# Side-chain replacements in a minibinder against a nucleotidyltransferase domain

The target was a polymerase beta nucleotidyltransferase domain-containing protein. Its binding site spanned helices, strands and a loop, with aliphatic and aromatic side chains lying among charged ones.

Target sequence: MRALRRVDLECREEIYQKIAIYVERLTRVWKPQAVLLFGSFARDDVHEGSDVDIAVIADFREPFLDRIRRLLDLNEGLSLPLEPVGYTPEEFRTMWRVGNRFVREVAAHGRVLHGDLAGVFPGRRLRGRRDDGTA

The binder was a 91-residue minibinder that faced this site mainly through its second and fourth helices.

Starting binder sequence: MSLEERAAALFERLMAVSSEREAYRLIQDFLQELQREGVGPREILRLARKVKRESKEVYLSNGGERDKAYKPVKIAVKLYAPFYLGELDDR

All structures and outcomes here were computed rather than measured, so real binding may differ. Each mutant was built from, and compared with, the best design up to that point, called the parent. Every replacement was made in the binder.

## 1. L31E

Following L31E, the complex showed severely impaired predicted binding. In the starting design, L31 on binder helix 2 rested against the target's L65. The mutant could not be placed on the target with confidence, so its contacts were unknown, but a charged carboxylate was probably a poor partner for that leucine. The starting design remained the parent.

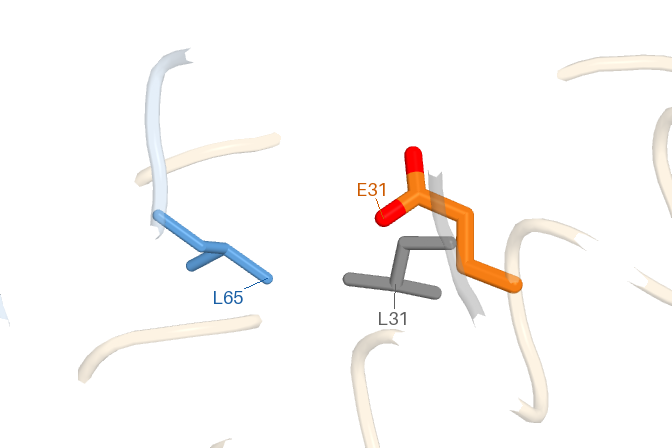
L31E beside target L65, with the old side chain in gray, the new one in orange and the target residue in blue. Only one of the repeated predictions is pictured each time, with dashes for its possible hydrogen bonds; only those that persist from model to model count as bonds in the text.

## 2. R21H and P82L

Our calculations indicated that R21H with P82L strongly disfavored complex formation. In the parent, R21 on helix 2 formed a salt bridge with target D73, while P82 on helix 4 lay against target F102 and made a backbone hydrogen bond to target N100. No reliable arrangement emerged for the mutant, and the damage could not be assigned to either replacement. Both were dropped.

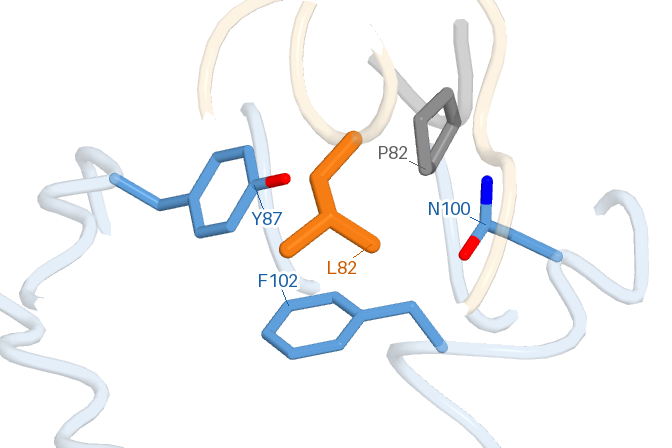
P82L with target residues Y87, N100 and F102.

## 3. Q28F

Once Q28F was introduced, the modelled interaction strengthened greatly. Glutamine at this helix 2 position had touched target L65, whereas phenylalanine also reached I68 and R69. The ring probably covered this largely nonpolar patch better than a polar amide could. Nearby, binder D29 gained a salt bridge and Q32 a hydrogen bond, both to target R69, although binder L79 lost touch with target F64. This mutant became the parent.

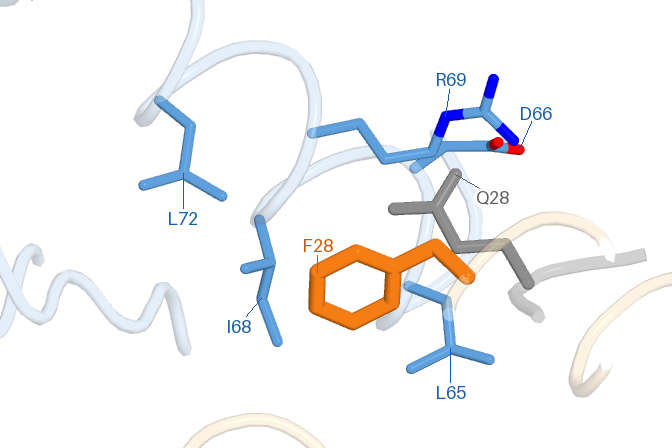
Q28F among target residues L65, D66, I68, R69 and L72.

## 4. R25W and F83W

With R25W and F83W, the binder was predicted to grip the target far less well. On helix 2, R25 had sat near the similarly charged target R69, which tryptophan only grazed. On helix 4, F83 had nestled among target F64, Y87, E91 and M95, but W83 kept only F64 and E91. Binder Y84 also lost target L65, and binder L88 lost target F102. A poor fit of the larger ring at 83 was plausible, though not isolated. Neither replacement was kept.

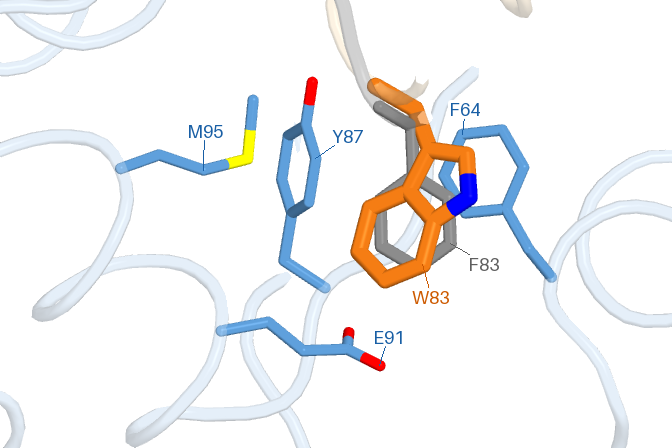
F83W with target residues F64, Y87, E91 and M95.

## 5. I75L

For predicted binding to the target, I75L was beneficial. Isoleucine on helix 4 had leaned against E83 on a target strand. Leucine kept that contact and added L72 on a target helix, while a salt bridge between binder K71 and target D51 disappeared. Because the two side chains are isomers, the gain probably came from shape, with leucine branching farther from the backbone. I75L joined Q28F in the parent.

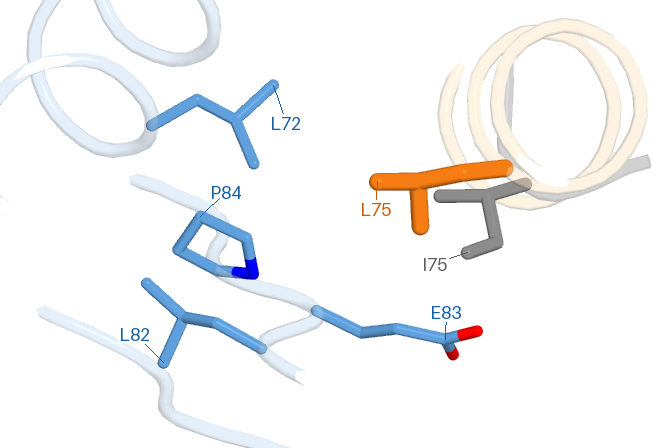
I75L near target residues L72, L82, E83 and P84.

## 6. L79H

On this prediction, L79H left binding about the same. The parent's L79, on helix 4, contacted target I68, V85 and F102. Histidine retained these and added F64, and binder K74 gained salt bridges with target D51 and E83. The extra contacts brought no clear benefit, perhaps because placing a polar ring among hydrophobic groups carried its own cost. Leucine stayed.

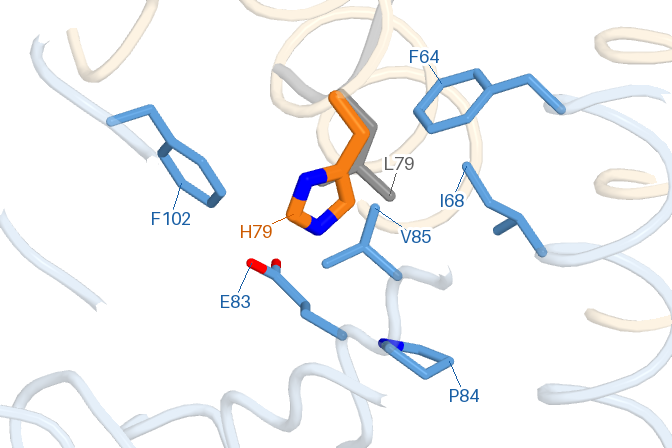
L79H with target residues including F64, I68, V85 and F102.

## 7. Y24I and F28I

Following Y24I and F28I, the complex showed improved binding in the model. Both positions lay on helix 2. I24 met target L72 as tyrosine had, and I28 touched target L65, I68 and R69, where F28 in this parent reached only L65 and I68. Binder Q32 lost its hydrogen bond to target R69.

Compact aliphatic groups may have fitted against this target helix more easily than aromatic rings, but neither replacement could be credited alone. Both were carried forward alongside I75L.

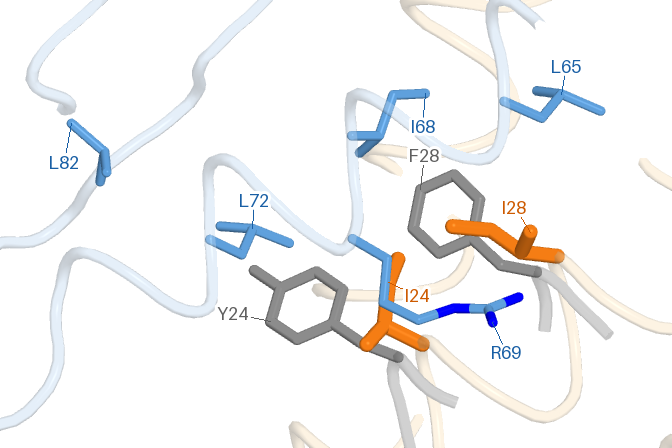
Y24I and F28I with target residues L65, I68, R69, L72 and L82.

## 8. R21F and L79R

Our calculations indicated that R21F with L79R heavily disfavored the complex. F21 gave up the salt bridge to target D73 and lay against L65 and R69. R79 left target F64 and I68, kept V85, reached F38 and F102, and paired with D53.

The whole binder shifted. Its Y80 gained contacts with target F64 and I68 and a hydrogen bond to the backbone of target P84, while its I24 lost target L72 and its L31 and Q32 lost target L65. A charge at the hydrophobic position 79 may have driven the move, although R21F could have contributed. The parent was retained.

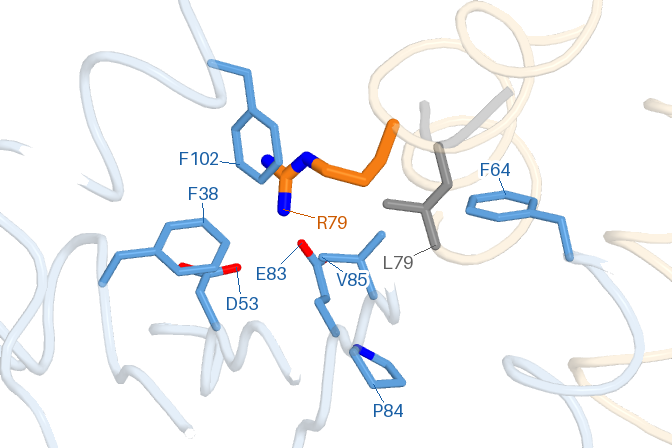
L79R with target residues including F38, D53, F64, V85 and F102.

## 9. F83M

Once F83M was introduced, the predicted interaction persisted essentially unaltered. Methionine touched the same target residues as phenylalanine: F64, Y87, E91 and M95. This suggested that the pocket did not require an aromatic ring, provided a hydrophobic side chain of similar size filled it. With no clear gain, the parent kept F83.

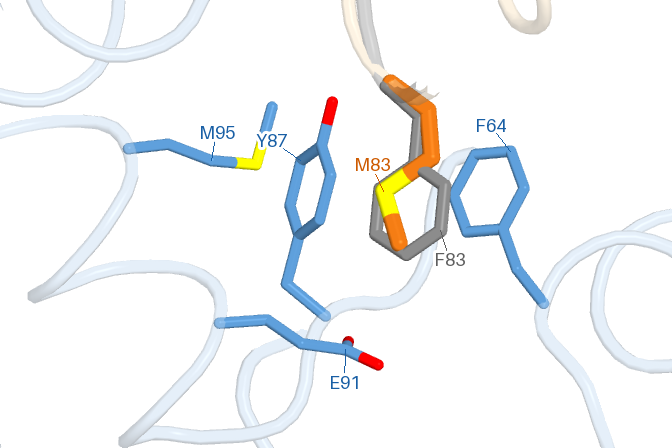
F83M among target residues F64, Y87, E91 and M95.

## 10. L79M

With L79M, the binder was expected to grip the target about as well as before. Methionine preserved leucine's contacts with target F64, I68 and V85 and extended to F102. As with histidine, a wider reach brought no advantage, so leucine probably already filled the space adequately. The replacement was not carried forward.

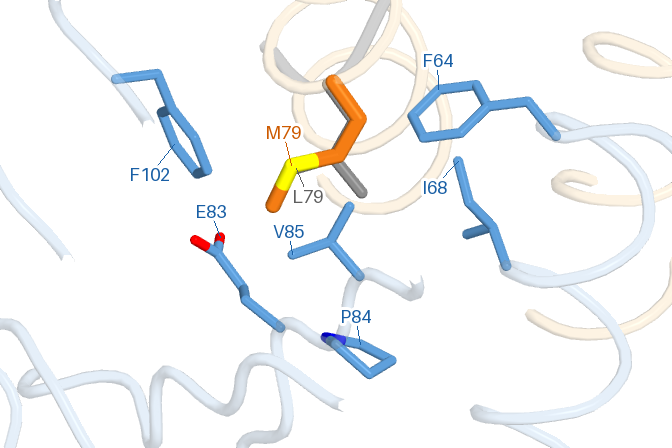
L79M with target residues including F64, I68, V85 and F102.

## 11. P82F and F83W

For computed binding, the combination of P82F and F83W was very harmful. F82 still touched target F102 but lacked the backbone hydrogen bond to N100, while W83 this time kept all of phenylalanine's partners. Elsewhere, binder L79 lost target V85, and binder L88 came away from target R101 and F102. Two enlarged neighbors may have kept the end of helix 4 from seating properly. Both were discarded.

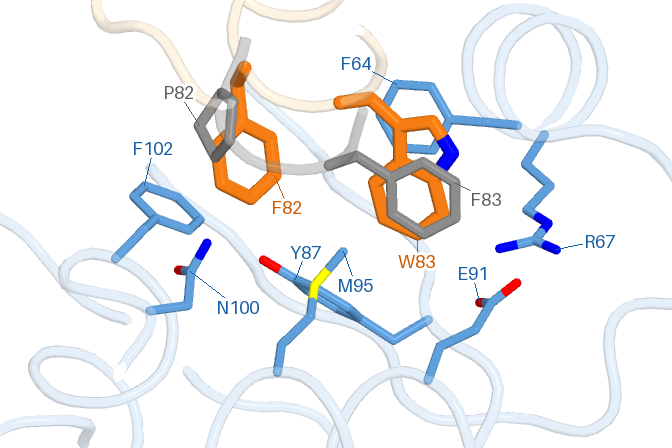
P82F and F83W with target residues including F64, Y87, M95, N100 and F102.

## 12. F83N

On this prediction, F83N made binding much weaker. Asparagine held on to target F64 alone, losing Y87, E91 and M95, and binder Y80 lost its contact with target L65. Set beside the tolerated methionine, this single replacement suggested that position 83 needed enough nonpolar bulk to span the pocket, which a short amide could not supply. F83 remained.

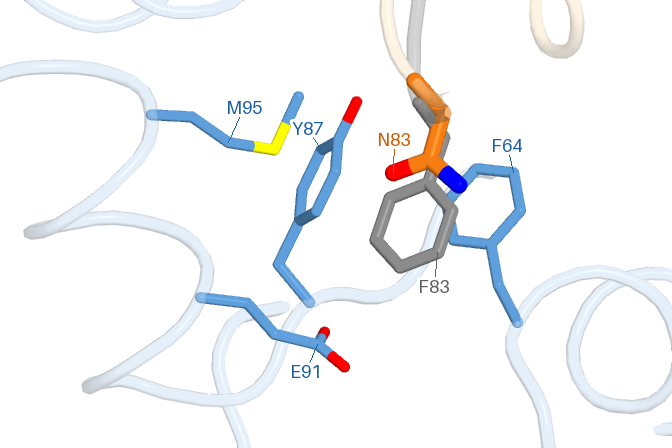
F83N with target residues F64, Y87, E91 and M95.

## 13. L88Q

Following L88Q, the complex showed roughly unchanged predicted binding. This residue sat in the loop after binder helix 4, and both leucine and glutamine lay against target R101 and F102. Glutamine's methylene groups may have supplied all the nonpolar surface that this contact needed. The parent kept leucine.

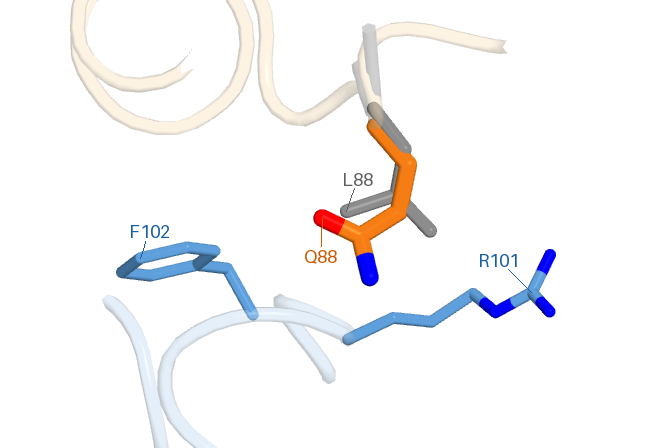
L88Q beside target residues R101 and F102.

## 14. R21M

Our calculations indicated that R21M was about neutral toward complex formation. Methionine traded the salt bridge with target D73 for a contact with target L72, which binder L75 no longer touched. Either the salt bridge contributed little or the new packing made up for it. This also hinted, without proving it, that P82L had been the more damaging half of mutant 2. R21 was retained.

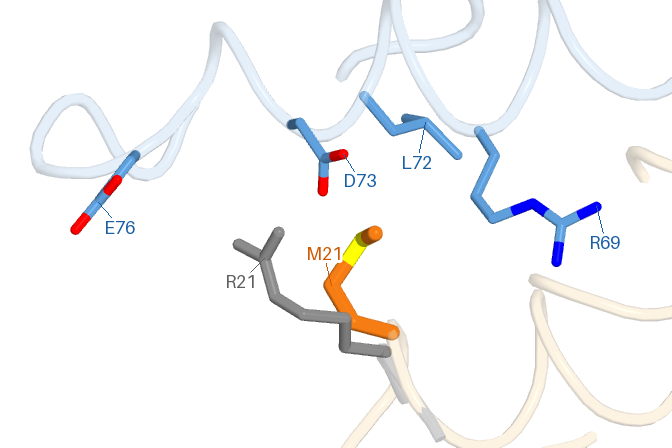
R21M near target residues R69, L72, D73 and E76.

## 15. L75K and F83V

Once L75K and F83V were introduced, the modelled interaction weakened drastically. The parent's L75 had contacted target L72 and E83, and its F83 had filled the pocket beside target F64 and Y87. The mutant gave no trustworthy binding geometry to inspect. Lysine brought a charge to a partly hydrophobic spot and valine was probably too short for the pocket, but their effects could not be separated. Neither was kept.

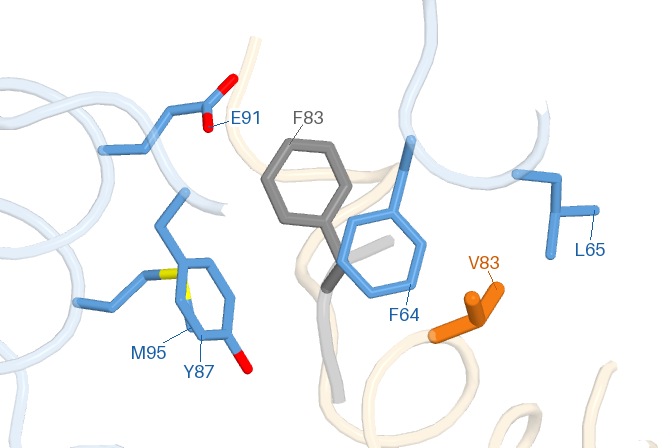
F83V with target residues F64, L65, Y87, E91 and M95.

## 16. P82Y

With P82Y, the binder's predicted grip on the target was far worse. Tyrosine preserved both the backbone hydrogen bond to target N100 and the contact with target F102, so the contacts did not explain the result. Proline's compact ring or its restraint on the backbone may have mattered, which would fit the poor showing of the mutants carrying leucine or phenylalanine here. Proline stayed.

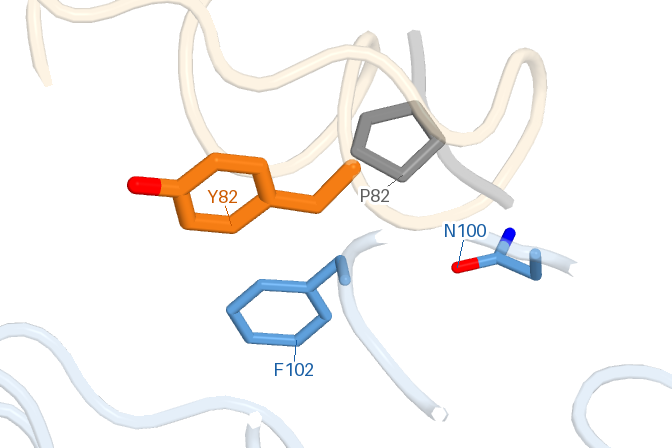
P82Y beside target residues N100 and F102.

## 17. Q32E and G86K

For binding as modelled, Q32E together with G86K was harmful. On helix 2, Q32 had touched target L65 and hydrogen-bonded to target D66. Glutamate kept the L65 contact but replaced the hydrogen bond with a close approach of negative charges. Binder loop position 86 only brushed target N100, whether as glycine or lysine. Repulsion from D66 was a plausible cause, though losing a flexible glycine could also have mattered. The pair was dropped.

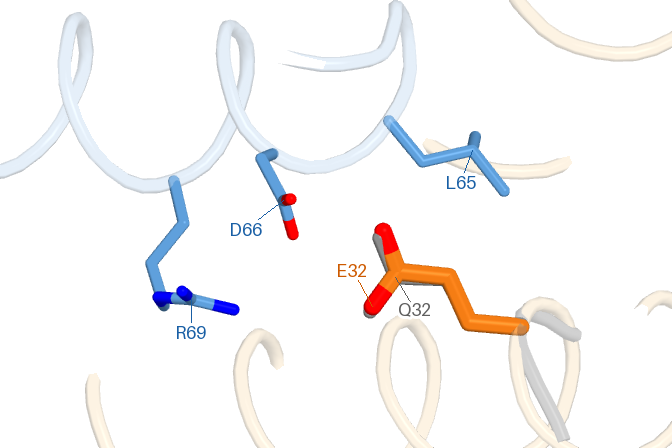
Q32E with target residues L65, D66 and R69.

## 18. R25E and Q32E

On this prediction, R25E with Q32E made binding little different. E32 again touched target L65 and sat close to the negative D66, but now also formed a salt bridge with target R69. Binder R25 had scarcely reached R69, whereas E25 lay against it and paired with its charge. These attractions may have offset the repulsion, although the absence of G86K also set this mutant apart from the previous one. The parent was unchanged.

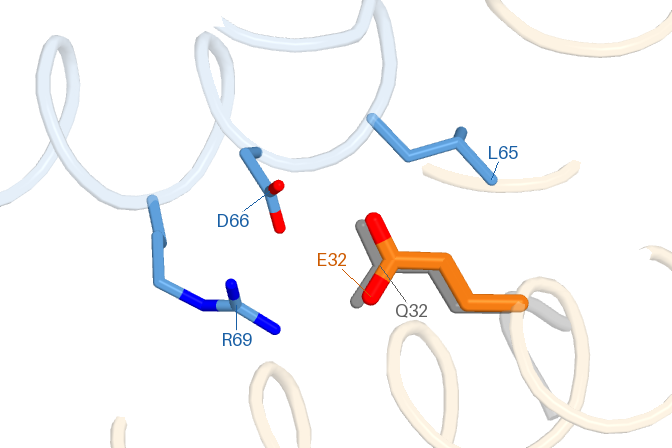
Q32E near target residues L65, D66 and R69.

## The resulting design

The best design was mutant 7, which differed from the start by Y24I, Q28I and I75L. Its predicted binding was far better than that of the starting design, and its interface was modelled with confidence.

Final binder sequence: MSLEERAAALFERLMAVSSEREAIRLIIDFLQELQREGVGPREILRLARKVKRESKEVYLSNGGERDKAYKPVKLAVKLYAPFYLGELDDR

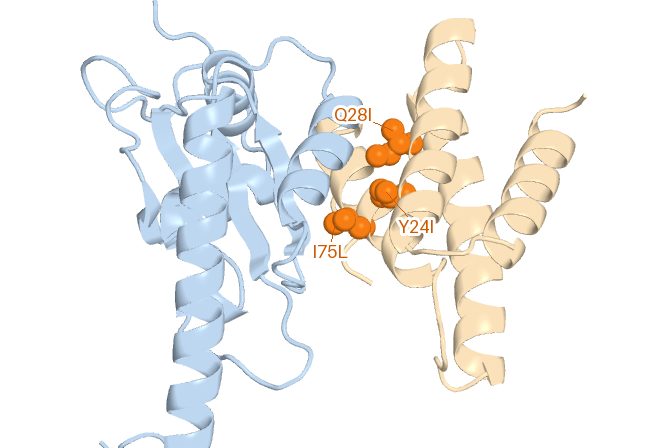
The whole final complex, with the target in pale blue, the binder in pale orange and the side chains that differ from the start as orange spheres.

## What this target wants from a binder

On binder helix 2, the predictions favored a hydrophobic face against target L65, I68 and L72, with isoleucines at 24 and 28 and leucine at 31. Exchanging glutamine for a hydrophobic residue at 28 brought a large gain, and putting glutamate at 31 a large loss. Glutamine at binder position 32 suited target D66, while glutamate there broke even only in a mutant with new salt bridges to target R69.

On helix 4, they favored leucine at 75, an uncharged residue such as leucine or methionine at 79, proline at 82, and phenylalanine or methionine at 83 for the pocket lined by target F64, Y87, E91 and M95. Binder K78 paired with target D53 and E83, but its importance was untested. Binder positions 21 and 88 had some latitude, accepting methionine and glutamine respectively.

The predictions argued against replacing P82 or putting a short polar residue at 83. Tryptophan or valine at 83 and positive charges at 75 or 79 also looked risky, although these appeared only in paired replacements. Across the site, side chains of suitable size and polarity seemed to matter more than simply adding contacts.